# Reading a Nanobody Interface, One Mutation at a Time

A tryptophan on a strand of the target is the most distinctive residue of this site: a broad aromatic surface that two of the binder's loops touch at once. The target is an Asp23/Gls24 family envelope stress response protein from Nocardioidaceae, and the binder is a nanobody. Every structure and every effect described here is computed from modelled complexes and their interfaces; none has been measured.

Target sequence: MTEDQERRAADAAMLPIVASLGPAGVLGAHWLPDRAGTPVVWIRTATEAGRVAVESYAWVRPQVQVILARLGLPPDKVLALRLEVTSAEAEDRLFEE

Starting nanobody: QVQLVESGGGLVQAGGSLRLSCAASRSGVNFFSMGWYRQAPGKQRELVADIFYGGSTNYADSVKGRFTIARDNAKNTAYLQMNSLKPEDTAVYYCNAIPPFRLDRELWGQGTQVTVSS

Numbering runs sequentially along each chain, so it may differ from antibody schemes.

The tryptophan is the target's W42. In the starting model it meets the binder's Y53 from CDR2 and P100 and F101 from CDR3. F101 also reaches the target's G28, A29, H30, I43, R44, T86 and E91. To one side, the binder's D50 forms a salt bridge with the target's R35. To another, the binder's R105 and several neighbors pack against the target's F95, near the chain's end. Each variant below is compared with the parent, the best design so far.

## The F95 edge and the R35 salt bridge

It is R105->W, in CDR3, whose consequences come first: predicted binding worsens sharply, and the parent stays. In the parent, R105 lies against the target's F95. The tryptophan variant gives no pose clear enough to read new contacts from. A likely reason is bulk, since tryptophan is a large, rigid side chain to fit at this edge.

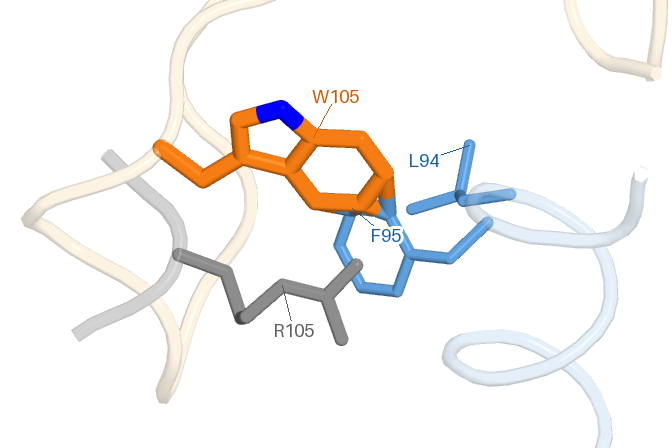
R105->W beside the target's L94 and F95, with the old side chain in gray, the new one in orange and the target's residues in blue. These views use one predicted model apiece and draw its polar contacts as dashes; the text counts only contacts that most of the models share.

Note on D50->F + T57->K, both in CDR2: predicted binding goes down by a wide margin, so neither mutation is kept. D50 holds the salt bridge to the target's R35, while T57 has no steady contact. The model is too uncertain to show what replaces them. Phenylalanine carries no charge to pair with R35, which probably hurts, but the two mutations cannot be separated.

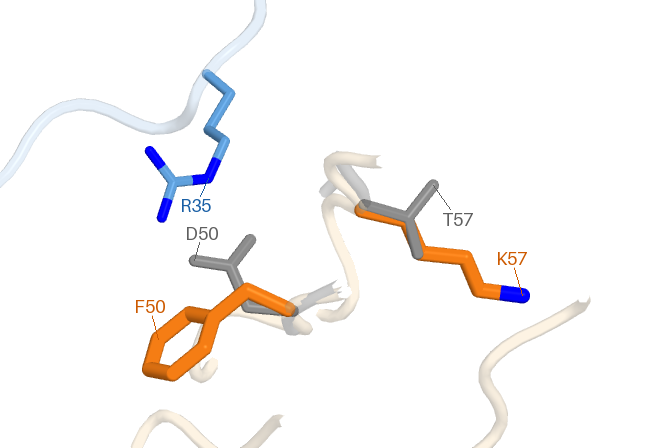
D50->F + T57->K laid onto the earlier design's pose, with the target's R35.

Annotation for the binder: R105->S makes it bind the target about equally well, by prediction, and the parent is unchanged. The much smaller serine still packs on the target's F95. Nearby, the binder's R102 is no longer close to the target's R44, a pairing of like charges. The arginine at 105 therefore seems dispensable.

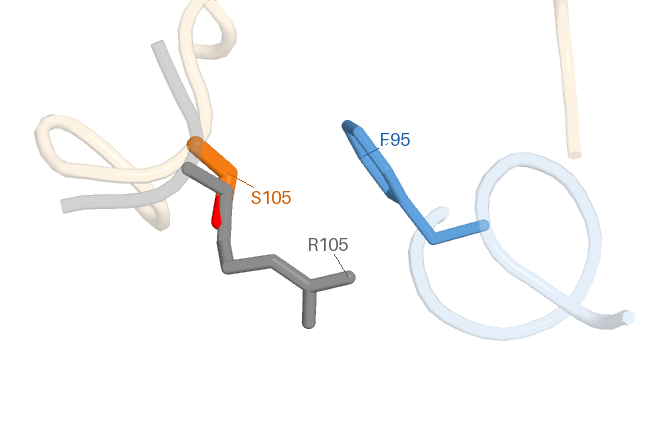
R105->S against the target's F95.

In simulations of the complex, the D50->E + F101->L variant is predicted to bind less favorably than the parent, which stays in place. Glutamate keeps the negative charge of D50 on a longer side chain; leucine replaces the aromatic ring of F101, the residue with the widest reach over the target. Neither new side chain settles into a dependable pose, so the contacts cannot say which mutation costs more.

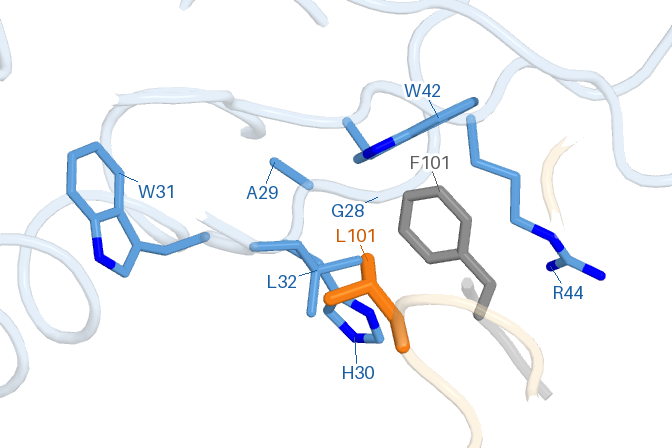
F101->L laid onto the earlier design's pose, among the target's G28, A29, H30, W31, L32, W42 and R44.

It is Y53->Q + R105->P that is tested next, and predicted binding becomes much worse; the parent stands. Y53 packs on the target's L32 and W42, and R105 on F95. No reliable placement emerges for either replacement. Glutamine lacks the aromatic ring that suits a tryptophan, a plausible part of the loss, though proline at 105 may matter as much.

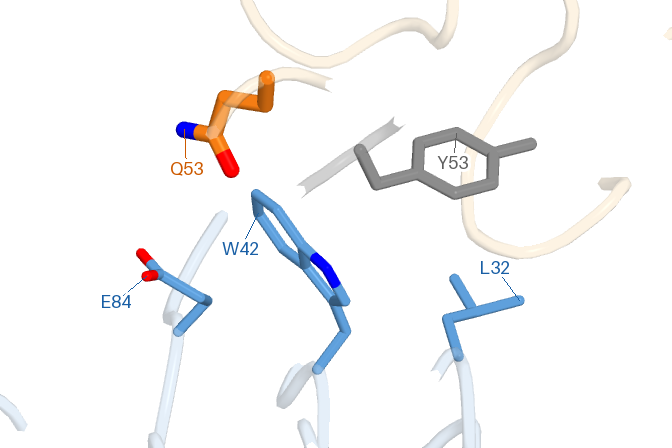
Y53->Q laid onto the earlier design's pose, near the target's L32, W42 and E84.

## CDR1 and CDR2 across the site

Note on F32->N + F52->L, one mutation in CDR1 and one in CDR2: predicted binding goes up, and both are carried forward. F32 had packed on the target's L94 and F95; N32 turns up against L32 instead. L52 keeps the contacts of F52 with D34 and R35 but gives up P33. Around them, the binder's V29 gains A90 and L94, and its N30 gains W42, while R26 loses hydrogen bonds to the backbone of R93 and L94. The gain may come from this wider CDR1 rearrangement, and it belongs to the pair.

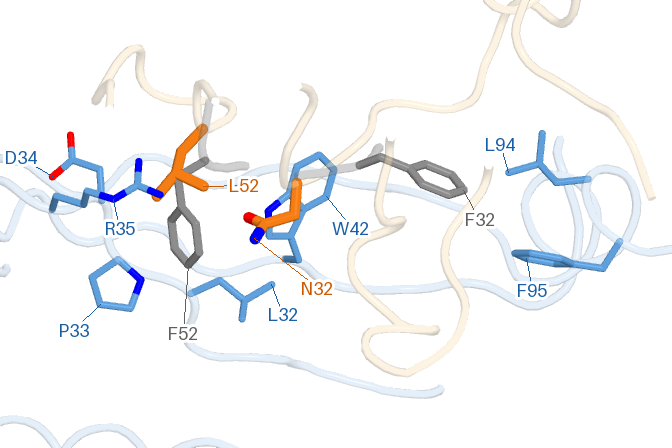
F32->N + F52->L, with the target's L32, P33, D34, R35, W42, L94 and F95.

Annotation for the binder: G28->D, in CDR1, makes it bind the target far worse in the model, so the glycine stays. G28 only grazes the target's E48 and A90, and D28 keeps just a faint touch on A90. Aspartate puts a side chain, and a negative charge, where there was neither, close to the equally negative E48. Repulsion is a reasonable inference.

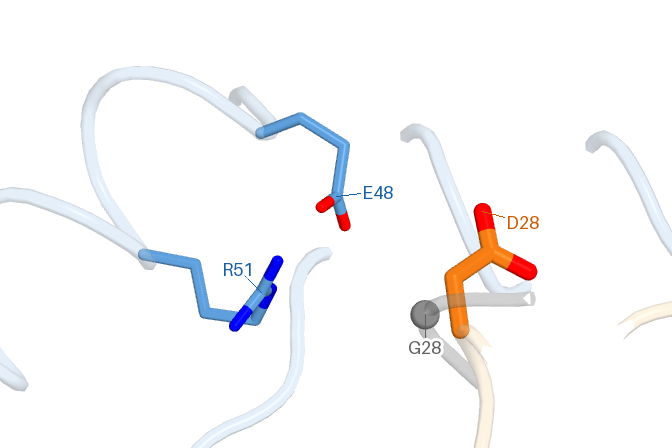
G28->D near the target's E48 and R51.

## The CDR3 tip

In simulations of the complex, the R102->N variant is predicted to bind about as favorably as the parent, which is retained. R102 forms a salt bridge with the target's D92 and packs on F95. N102 gives up the salt bridge, keeps F95, and hydrogen-bonds to E91 through both its side chain and its backbone. The new bonds may offset the lost charge pairing.

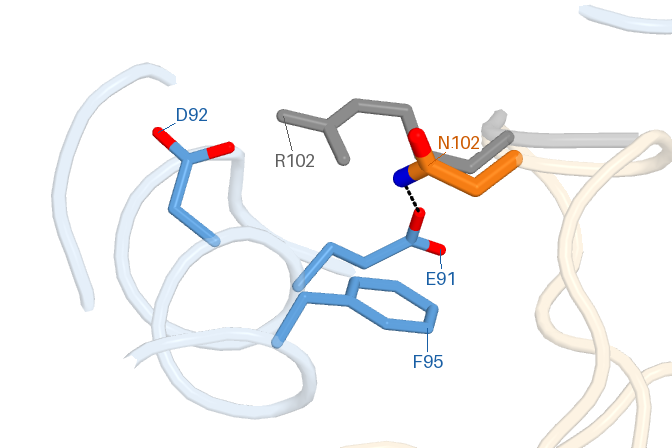
R102->N, with the target's E91, D92 and F95.

It is F101->Y + R105->Q that comes under test here, and predicted binding worsens; the parent remains. Y101 keeps G28, A29, H30 and R44, along with a backbone hydrogen bond to E91, but loses its packing on W42, I43, T86 and E91. Q105 still packs on F95. The binder's N30 and N32 also let go of W42 and L32. Tyrosine's added hydroxyl may fit poorly where phenylalanine sat, though the mutations were tested only together.

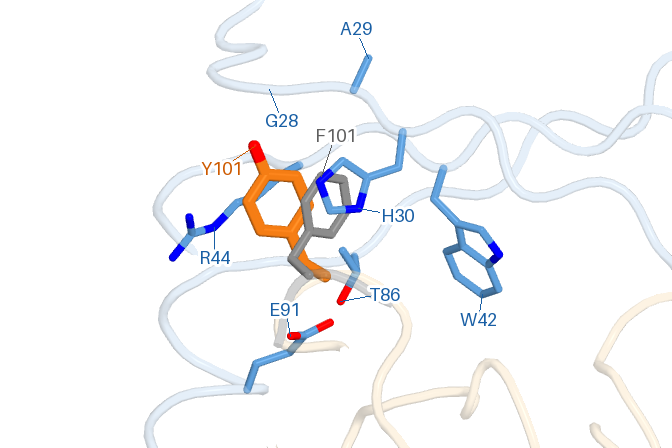
F101->Y among the target's G28, A29, H30, W42, R44, T86 and E91.

Note on G54->S + L107->I, in CDR2 and CDR3: predicted binding goes down heavily, and neither mutation is adopted. G54 merely brushes the target's D34 and R82, whereas L107 packs on L94 and F95. With no trustworthy pose for the new side chains, the contacts do not explain the drop or divide the blame.

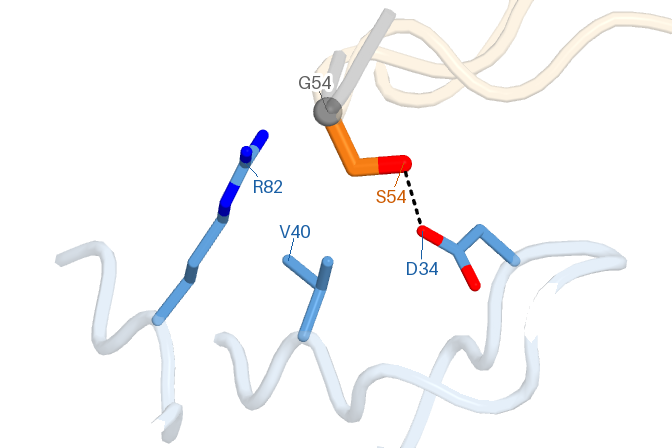
G54->S near the target's D34, V40 and R82.

## The CDR2 contact with D34 and R35

Annotation for the binder: L52->Y makes it bind the target better, by prediction, and Y52 joins the parent. It packs on the same two target residues as L52, D34 and R35. Elsewhere, the binder's R26 gains a salt bridge with E96, N30 a hydrogen bond to the backbone of V85, and N32 one to W42; Y53 loses its hydrogen bond to E84. Tyrosine combines an aromatic ring with a polar group, which plausibly suits this charged patch better than leucine does.

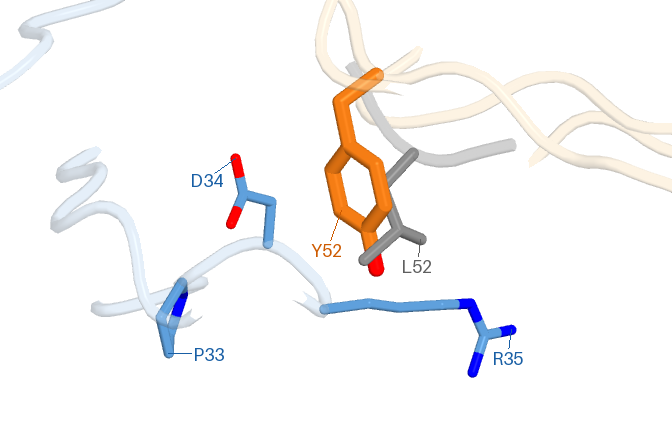
L52->Y against the target's P33, D34 and R35.

## CDR3 again, from D92 to W42

In simulations of the complex, the R102->S variant is predicted to bind less favorably than the parent, so R102 stays. The salt bridge with the target's D92 goes, while S102 bonds to E91 through side chain and backbone and still packs on F95. N30 also loses its bond to the backbone of V85. These direct contacts match those of asparagine, which held level in an earlier parent, so they do not fully explain the decline.

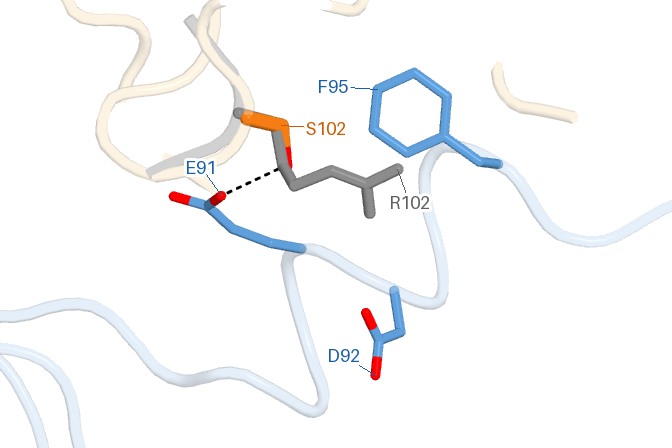
R102->S, with the target's E91, D92 and F95.

It is F101->H whose effect is reported here: predicted binding worsens greatly, and the parent keeps F101. H101 gains a hydrogen bond to the target's R44 and keeps its backbone bond to E91, yet its packing shrinks to R44 and E91. Contact with W42 is gone. Histidine is more polar than phenylalanine, and one new bond probably cannot repay so much lost packing.

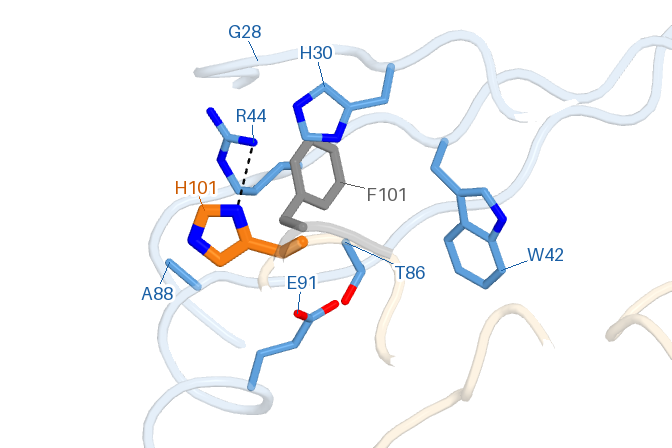
F101->H among the target's G28, H30, W42, R44, T86, A88 and E91.

Note on G28->S + R105->S: predicted binding goes down steeply, and the parent is untouched. S28 hydrogen-bonds to the target's E48, and S105 still packs on F95. The binder's R26, however, loses its salt bridge with E96. Since R105->S alone made little difference in the starting design, suspicion falls on position 28, where any side chain replaces bare glycine.

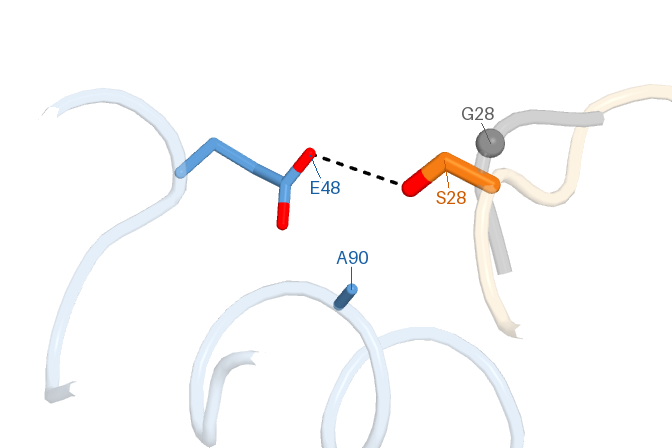
G28->S near the target's E48 and A90.

Annotation for the binder: F101->M + L107->F makes it bind the target about as well as before, in prediction, and the parent is kept. M101 still packs on H30, W42, I43, R44, T86 and E91, though not on G28 or A29, and its backbone bond to E91 disappears. F107 adds L94 to the contact with F95. Methionine is flexible and nonpolar, which may be why most of the packing survives.

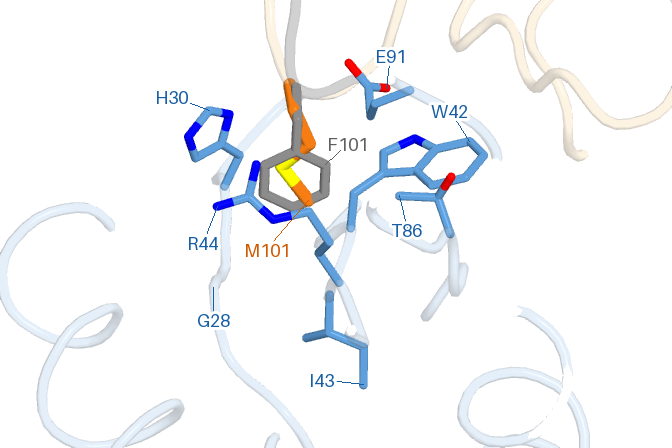
F101->M among the target's G28, H30, W42, I43, R44, T86 and E91.

## W42, E84 and the neighboring CDR1

In simulations of the complex, the Y53->R + R102->S variant is predicted to bind more favorably than the parent, and both mutations are carried forward. R53 still packs on the target's W42 and E84, and now adds a salt bridge with E84. S102 keeps F95 but not D92. Because R102->S alone was predicted to weaken this same parent, the gain points to Y53->R, whose positive charge complements E84.

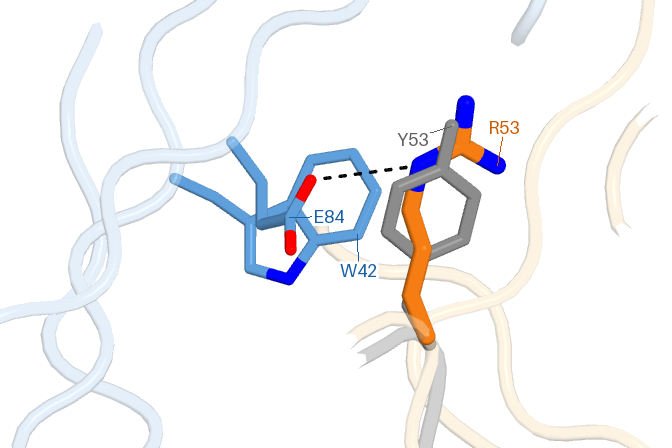
Y53->R against the target's W42 and E84.

It is V29->I + R53->Y that follows, and predicted binding worsens; the parent stays. I29 packs on the target's L94 but drops R93. Y53 rests on W42 and E84 without the salt bridge, and the binder's S27 loses its backbone hydrogen bond to R93. Losing the charge pairing with E84 is a likely contributor, though isoleucine may share the cost.

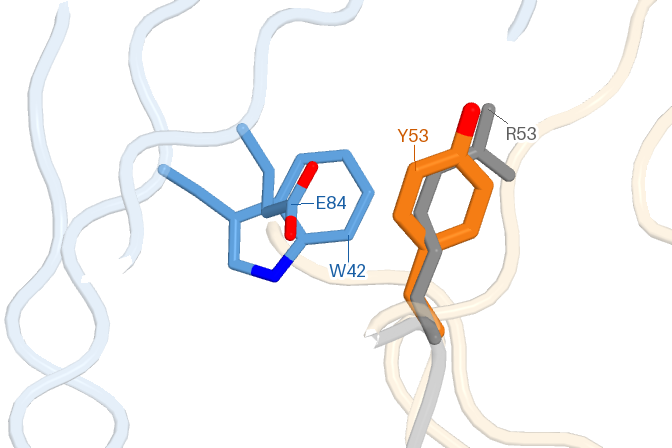
R53->Y against the target's W42 and E84.

Note on V29->W + R105->Y: predicted binding goes down a long way, and neither mutation is kept. W29 packs on A90 and L94 rather than R93 and L94, and Y105 remains on F95. R26 regains a salt bridge with E96, but S27 loses its backbone bond to R93. Both replacements are bulky, which may strain the fit; the contacts do not show which matters more.

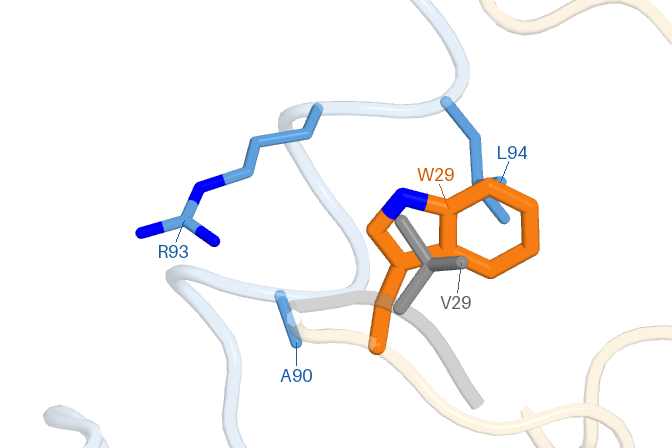
V29->W near the target's A90, R93 and L94.

## The finished interface

The overall best design carries F32->N, F52->Y, Y53->R and R102->S, and is predicted to bind far better than the starting nanobody.

Final nanobody: QVQLVESGGGLVQAGGSLRLSCAASRSGVNFNSMGWYRQAPGKQRELVADIYRGGSTNYADSVKGRFTIARDNAKNTAYLQMNSLKPEDTAVYYCNAIPPFSLDRELWGQGTQVTVSS

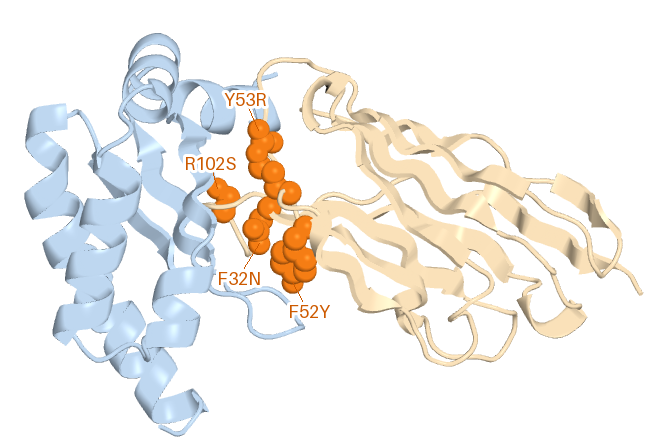
The whole final complex, target in pale blue and binder in pale orange, with the side chains that differ from the start as orange spheres.

## What this target wants from a binder

The predictions favor a nonpolar side chain at binder position 101, to cover W42 and its neighbors. Phenylalanine is the safest choice: histidine alone is costly, while methionine holds level alongside L107->F. At 53, they favor arginine, which can lie on W42 and pair with E84.

Beside that, tyrosine at 52 suits D34 and R35. Keeping D50 opposite R35 looks prudent, although both alternatives there were tested with a second mutation. Asparagine at 32 belongs to the best design, but its own share of the gain is unknown.

The F95 edge tolerates a small serine at 105, while tryptophan there is best avoided. Position 102 is less settled: asparagine holds level, and serine is predicted to cost binding alone yet sits in the best design beside R53. In CDR1, glycine at 28 is worth preserving, and valine at 29 is the cautious choice, since its replacements failed only in pairs. G54 and L107 remain open questions, because neither was changed alone.